Editing a minibinder against a bacterial antitoxin

The target is a TIGR02293-family antitoxin from a toxin-antitoxin system of Betaproteobacteria: MTVTIQRAKRPSTRKTAAAVVAQAARPAIGRTPRTIGDFVQIYEAGPMERIELIKSGISADGLVDLATSMHTTKDQLFKRLGLPRATVDRKARNKQNLSQEQSERVIGLMKLVGQVKTMVEQSGEPEGFDAAQWVGQWLEQANGALGGIPPAELMDTVQGQEVISGLLAKMQSGAYA

The starting design is a minibinder of 70 residues: MSPKLRQLAAVIIRLSKARNFALYQYRMSKPMNYGDDGEEKRAFHKGRFERLADKLDDAIDAFLDVLAAE

Modelled complex:
């Protein structure tokens, strides 16, 4: 005597297991060519690949493009990564690479952007999201899990960068609700 | 647990994590932090949260249907 269940046709409200699995499949890498600046590639790189990039060094003249992608200034980027402005500006003019230590901190930042981009792309809802912009803004916000300091204050050491990476991973668990 | 149920469980876990992150991004998009852009960013992440929640519901329903049939 159940009168309440007269089901209208619902073309998109109930899905088969196969449709759910297919819709939730991780998006394949699109048409992106092999590039050194690919944040997801850096994040997903094996340890030996990342070590080779660090030892080769990051080109100093590429940091302006990185700052632009993150919607920040060159000066702020250098400050947060502990990069001496005069030295980096000179290396950029001379088309030289950063030192291994400086390159490692820049690569750590690129890896963090790649981590966030991967987290969003795994959702299947990536359209319109700009991971570099989001990270650039998020790093500057006071953060309660860090006692009220912005995460950007930890970005000038590799160990600090690992703390921030772990914090972002925990946001997926709901532990910081 | 059957291979189909295992597959659906993995999807549920991934969608749950993605929904949690979208909710976090929504909470961090306060208008005070971004001015007028804050309203747009909040709406963007809220939309992602809602769509991921719907997909999670679909995955849970599918899991339960397969469980009942097996």
């Amino acid at each position: 005597m159940t009168v309440t269940i007269q089901r209208a046709k619902r073309p998109s409200t109930r899905k088969t297991a196969a449709a759910v699995v297919a819709q939730a499949a991780r998006p394949a890498i699109g048409r992106t060519p092999r590039t050194i600046g690919d944040f997801v590639q850096i994040y997903e790189a094996g340890p030996m690949e990342r070590i080779e990039l660090i030892k080769s060094g990051i080109s100093a003249d590429g940091l302006v493009d990185l700052a632009t992608s993150m919607h920040t200034t060159k000066d702020q980027l250098f400050k947060r990564l502990g990069l001496p402005r005069a030295t980096v500006d000179r290396k950029a003019r001379n088309k030289q690479n950063l030192s291994q230590e400086q390159s490692e901190r820049v690569i750590g930042l690129m890896k963090l952007v790649g981590q966030v981009k991967t987290m969003v792309e795994q959702s299947g809802e990536p359209e319109g999201f700009d991971a570099a912009q989001w990270v650039g803004q998020w790093l500057e916000q006071a953060n309660g899990a860090l006692g009220g300091i912005p995460p950007a204050e930890l970005m000038d050491t590799v160990q600090g960068q690992e703390v921030i990476s772990g914090l972002l991973a925990k946001m997926q668990s709901g532990a910081y609700a | 647990m059957s291979p189909k149920l295992r597959q659906l469980a993995a999807v549920i876990i991934r969608l749950s994590k993605a929904r949690n992150f979208a909710l976090y991004q929504y909470r961090m998009s306060k208008p005070m932090n971004y001015g007028d852009d804050g309203e747009e960013k909040r709406a963007f992440h809220k939309g992602r949260f809602e769509r991921l929640a719907d997909k999670l519901d679909d995955a849970i329903d599918a899991f339960l249907d397969v469980l009942a049939a097996e």

The binder's first helix lies against a largely hydrophobic patch of the target that includes Val116, Met119, Val120, Trp134, Trp138 and Met171. Its second helix meets the target loop from Glu125 to Phe129, as well as the target's basic Arg14 and Lys15. All structures and binding outcomes here are computed, not measured. Each design is made from the best design so far, and its edits are kept only if predicted binding improves.

1. Binder Asp65, on the second helix, forms a salt bridge with target Arg14. Would D65N make the binder worse or better at binding? Worse, by prediction. Asn65 has no lasting contact with the target, and the binder's own Arg14 loses its hydrogen bond to the backbone of target Ala24. Asparagine keeps the shape of aspartate, so the missing charge is the likely cause.

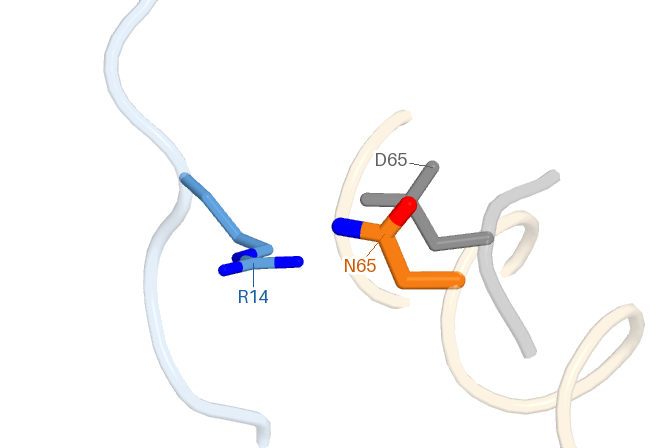
D65N beside target Arg14, with the old side chain in gray, the new one in orange and the target in blue. In every panel, a dashed line is a polar contact in that particular model; the text goes by what most predictions agree on, which may be fewer bonds.

2. Binder Lys17, on the first helix, rests against target Gln172. If the best design so far acquires K17N, which way does binding move? Most likely far downward. The binder can no longer be placed reliably on the target. Asparagine may be too short to cover Gln172 as lysine does.

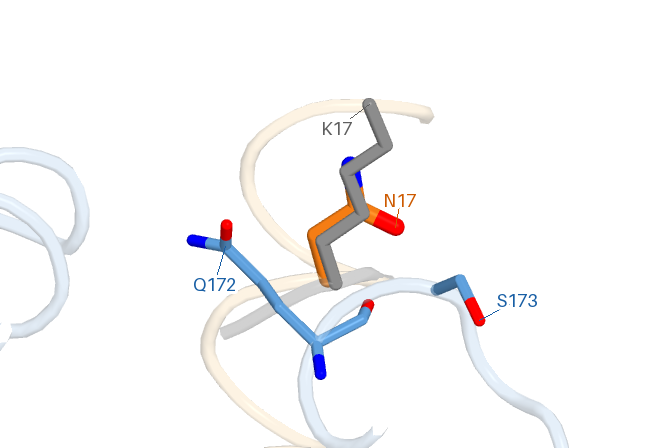
K17N with target Gln172 and Ser173.

3. Binder Gln25, on the first helix, lies against target Trp134. If Q25F were built, would it beat the best design so far? Probably not; it is predicted to fall far short. No dependable bound arrangement emerges. An aromatic ring can pair well with tryptophan, but this spot may need a slimmer, more polar side chain.

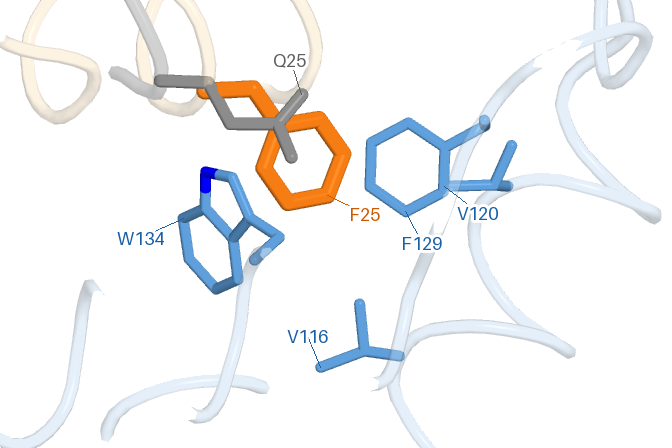
Q25F among target Val116, Val120, Phe129 and Trp134.

4. Does Q25R, which replaces the same glutamine beside target Trp134, strengthen binding? No, predicted binding gets much weaker, and the binder's placement is again uncertain. Arginine is polar but longer and charged, which suggests that this hydrophobic neighborhood suits glutamine's moderate size and neutrality.

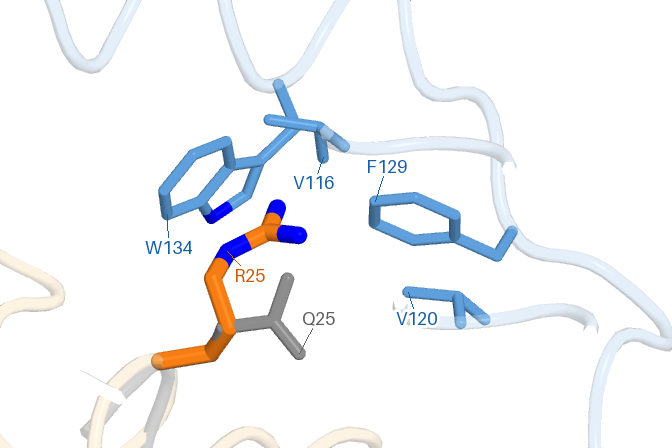
Q25R laid onto the earlier design's pose, with target Val116, Val120, Phe129 and Trp134.

5. Binder Asp58, on the second helix, makes a salt bridge with target Lys15. How does D58W affect the thermodynamic favorability of binding? It drops sharply in the prediction, leaving no trustworthy model of the complex. Tryptophan cannot form the salt bridge, and its bulk probably fits poorly along this basic stretch.

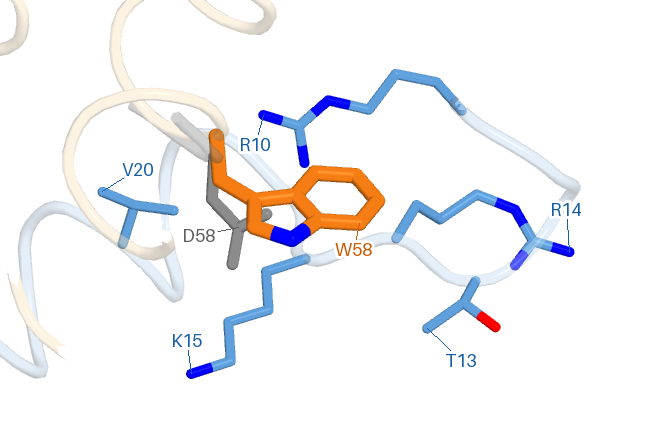
D58W with target Arg10, Thr13, Arg14, Lys15 and Val20.

6. Binder Arg27 hydrogen-bonds to the backbone of target Ala177, while binder Arg51 and Asp65 form salt bridges with target Glu125 and Arg14, respectively. Would R27Y+R51Q+D65N make binding worse or better? Much worse, as computed, with no clear docking position. D65N was unfavorable alone and may contribute, but the effects of the other edits cannot be separated.

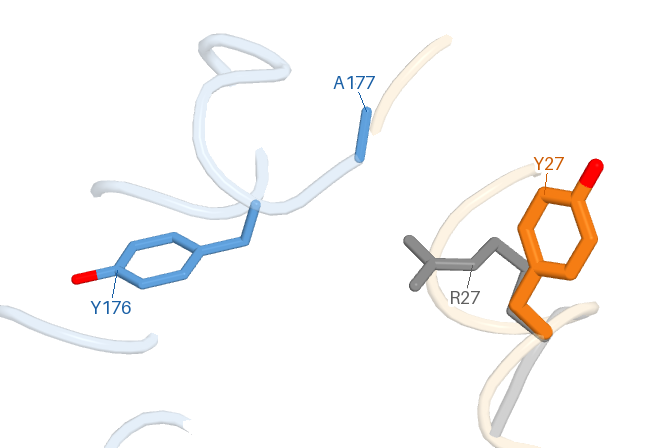
R27Y laid onto the earlier design's pose, near target Tyr176 and Ala177.

7. Binder Leu8, early in the first helix, touches target Ala17 and Val20. Which way would binding move with L8V? Probably nowhere; the prediction stays about flat. Val8 keeps only Ala17, and binder Gln7 leaves target Val21, while binder Lys46 and Ala62 pick up target Ile5 and Ala17. These small shifts may offset one another.

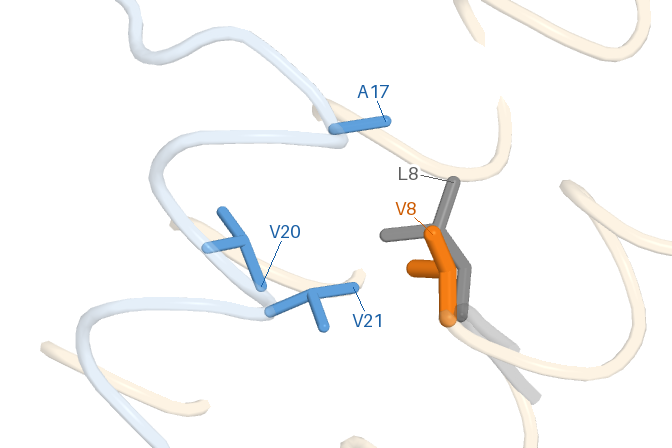
L8V with target Ala17, Val20 and Val21.

8. Binder Gln25 contacts target Trp134, and binder Arg51 and Lys55 both pair with the charge of target Glu125. Would Q25L+R51E+K55R beat the best design so far? Probably not; it is expected to trail by a wide margin, and its position on the target is unresolved. Repulsion between the new Glu51 and target Glu125 is plausible, though no edit is isolated here.

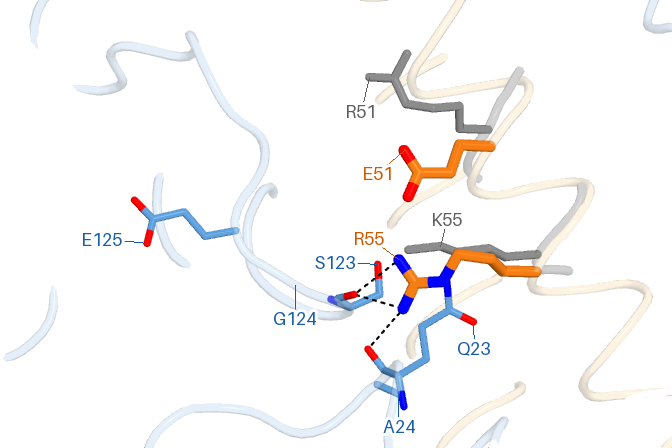
K55R and R51E with target Gln23, Ala24, Ser123, Gly124 and Glu125.

9. Binder Ala59, on the second helix, only grazes target Val20. Does A59G strengthen binding? No, modelled binding stays about the same. Gly59 still brushes Val20, binder Lys46 reaches target Ile5, and binder Arg27 lets go of target Ala177. The alanine methyl group seems to contribute little.

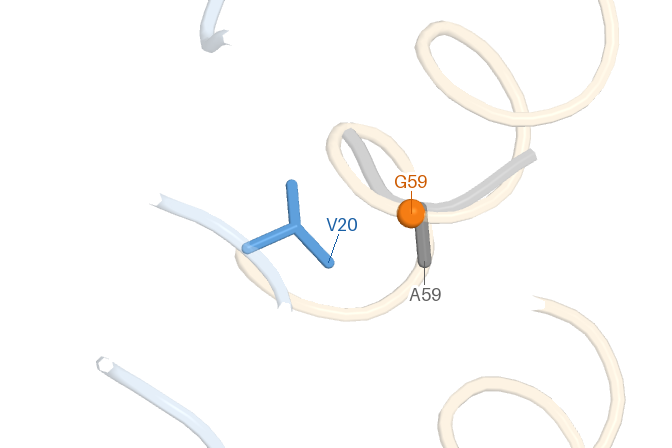
A59G beside target Val20.

10. Binder Tyr24 nestles against target Trp134, Trp138 and Met171 and hydrogen-bonds to Trp138. Binder Lys41 skims target Gln133 and Gln137, as binder Ala59 does target Val20. How does Y24E+K41M+A59L affect the favorability of binding? It falls steeply in the prediction, and no convincing complex results. Trading an aromatic ring for a charge in a hydrophobic patch is the likeliest cause, but the other edits may share the blame.

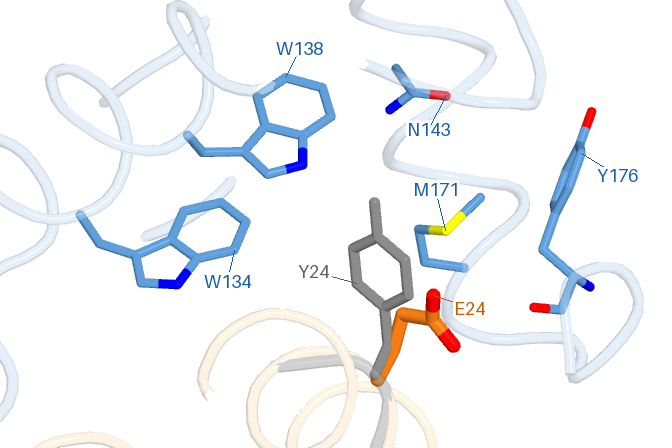
Y24E laid onto the earlier design's pose, with target Trp134, Trp138, Asn143, Met171 and Tyr176.

11. Binder Ile12 and Pro31, in the first helix, and Met32, in the following loop, make no consistent contact with the target. Would I12V+P31I+M32I make binding worse or better? Better, by prediction, and this becomes the best design so far. Ile32 settles against target Gln137 and Gln141, Ile31 lightly touches Gln141, and Val12 stays off the interface. Binder Lys41 gains a hydrogen bond to target Gln133, while some contacts lapse, including binder Phe44 with target Glu127. New packing at the loop or a helix freed of proline could explain the gain, but no single edit can be credited.

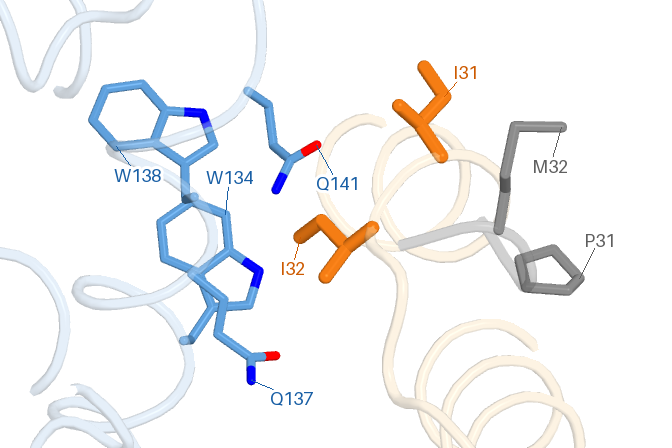
M32I and P31I with target Trp134, Gln137, Trp138 and Gln141, the old binder laid onto the new pose.

12. Binder Leu23 touches target Ala177, binder Gln25 meets target Trp134, and binder Arg51 forms a salt bridge with target Glu125. If the best design so far acquires L23F+Q25Y+R51S, where does binding go? Most likely a long way down, with the bound arrangement in doubt. An aromatic ring at position 25 echoes Q25F, and the lost positive charge at 51 may add to the cost.

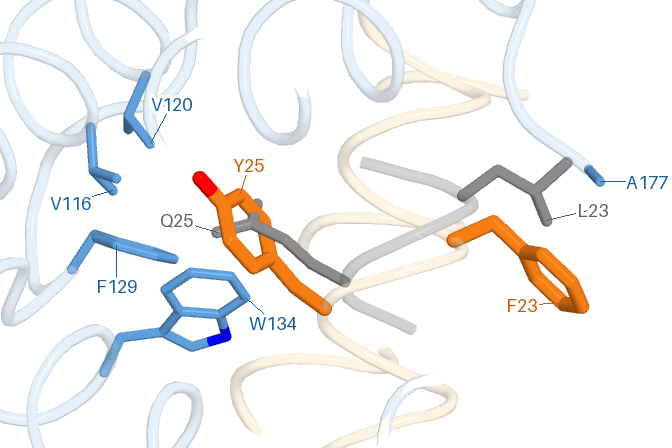
Q25Y and L23F with target Val116, Val120, Phe129, Trp134 and Ala177.

13. Binder Asn20, on the first helix, fits against target Gln172 and Gly174 and hydrogen-bonds to the Gln172 backbone. Would N20D beat the best design so far? Probably not; it is computed to be far weaker and cannot be positioned with confidence. If the amide donates its hydrogen bond to a backbone carbonyl, aspartate would replace that attraction with repulsion.

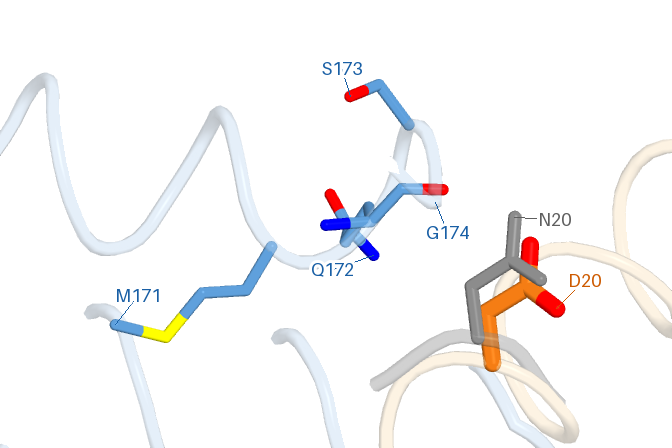
N20D laid onto the earlier design's pose, with target Met171, Gln172, Ser173 and Gly174.

14. Binder Ala18, on the first helix, sits against target Ser123. Does A18G strengthen binding? Yes, it is predicted to, and the edit is carried forward. Gly18 hardly reaches Ser123, but binder Arg14 gains packing against target Gln122, and binder Arg48 a hydrogen bond to the backbone of target Glu125. Removing the methyl group may let these neighbors settle closer.

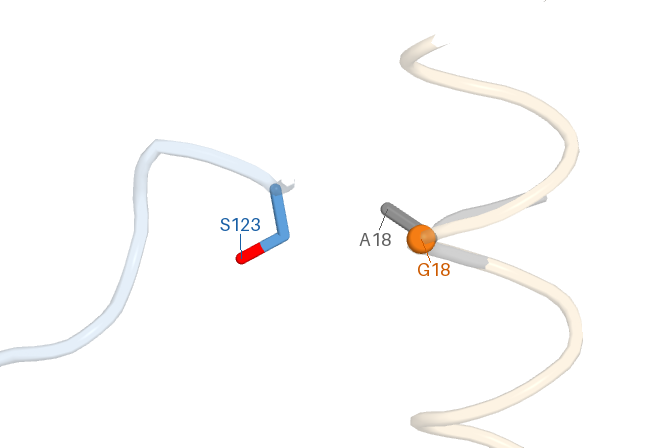
A18G beside target Ser123.

15. Binder His45, on the second helix, leans on target Phe129. How does H45Y affect the favorability of binding? It goes up in the prediction, and the edit joins the best design so far. Tyr45 contacts both Phe129 and target Trp134, so its larger ring probably fills this aromatic corner more fully. Binder Asp54 gains a salt bridge to target Arg7, and binder Asp58 and Ala62 gain packing against target Lys15 and Val20, although binder Arg48 loses hydrogen bonds to target Ser123 and Glu125.

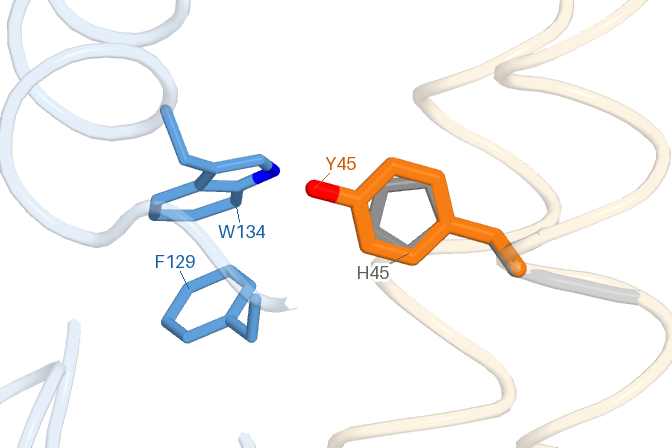
H45Y with target Phe129 and Trp134, the old binder laid onto the new pose.

16. Binder Leu8 now rests on target Ala17. Would L8H make binding worse or better? Neither, as modelled, so leucine stays. His8 finds no stable partner, and binder Gln7 and Val11 lose touch with target Val21 and Ala24. Together with L8V, this suggests that the start of the first helix contributes little.

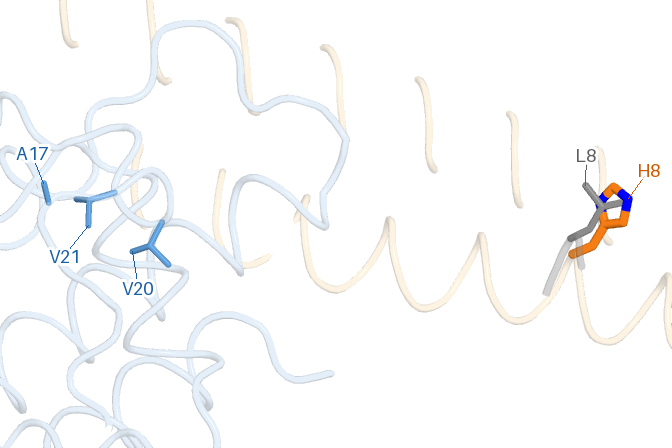
L8H with target Ala17, Val20 and Val21.

The best design overall carries I12V+A18G+P31I+M32I+H45Y, has a confidently modelled interface, and is predicted to bind far better than the start: MSPKLRQLAAVVIRLSKGRNFALYQYRMSKIINYGDDGEEKRAFYKGRFERLADKLDDAIDAFLDVLAAE

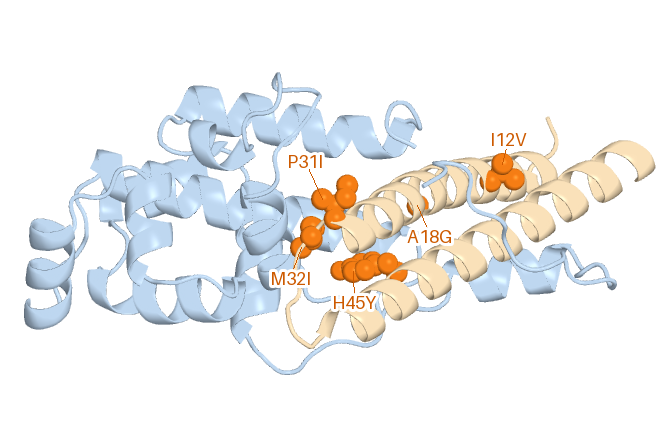
The final complex, with the target in pale blue, the binder in pale orange and the side chains that differ from the start as orange spheres.

What does this target want from a binder? The predictions favor an aromatic center. Binder Phe21, never edited, sits among target Val116, Met119, Val120, Trp134 and Met171; binder Tyr24 lies against target Trp134 and Trp138; and binder Tyr45 spans target Phe129 and Trp134. Around that center they favor neutral amides at binder positions 20 and 25, a long lysine at 17 and a tiny glycine at 18. Isoleucines at 31 and 32 with valine at 12 are favored as a set.

Farther out, the predictions favor matching charges. Binder Asp54, Asp57, Asp58, Asp61 and Asp65 line the target's basic run of Arg7, Arg10, Arg14 and Lys15, with single edits supporting Asp58 and Asp65. Binder Arg51 and Lys55 pair with target Glu125, though neither was edited alone. Binder position 8 tolerates valine or histidine, and 59 tolerates glycine. The predictions argue against aromatic or positive side chains at 25, aspartate at 20, asparagine at 17, removing the acids at 58 or 65 and, less certainly, placing an acid at 24 or 51.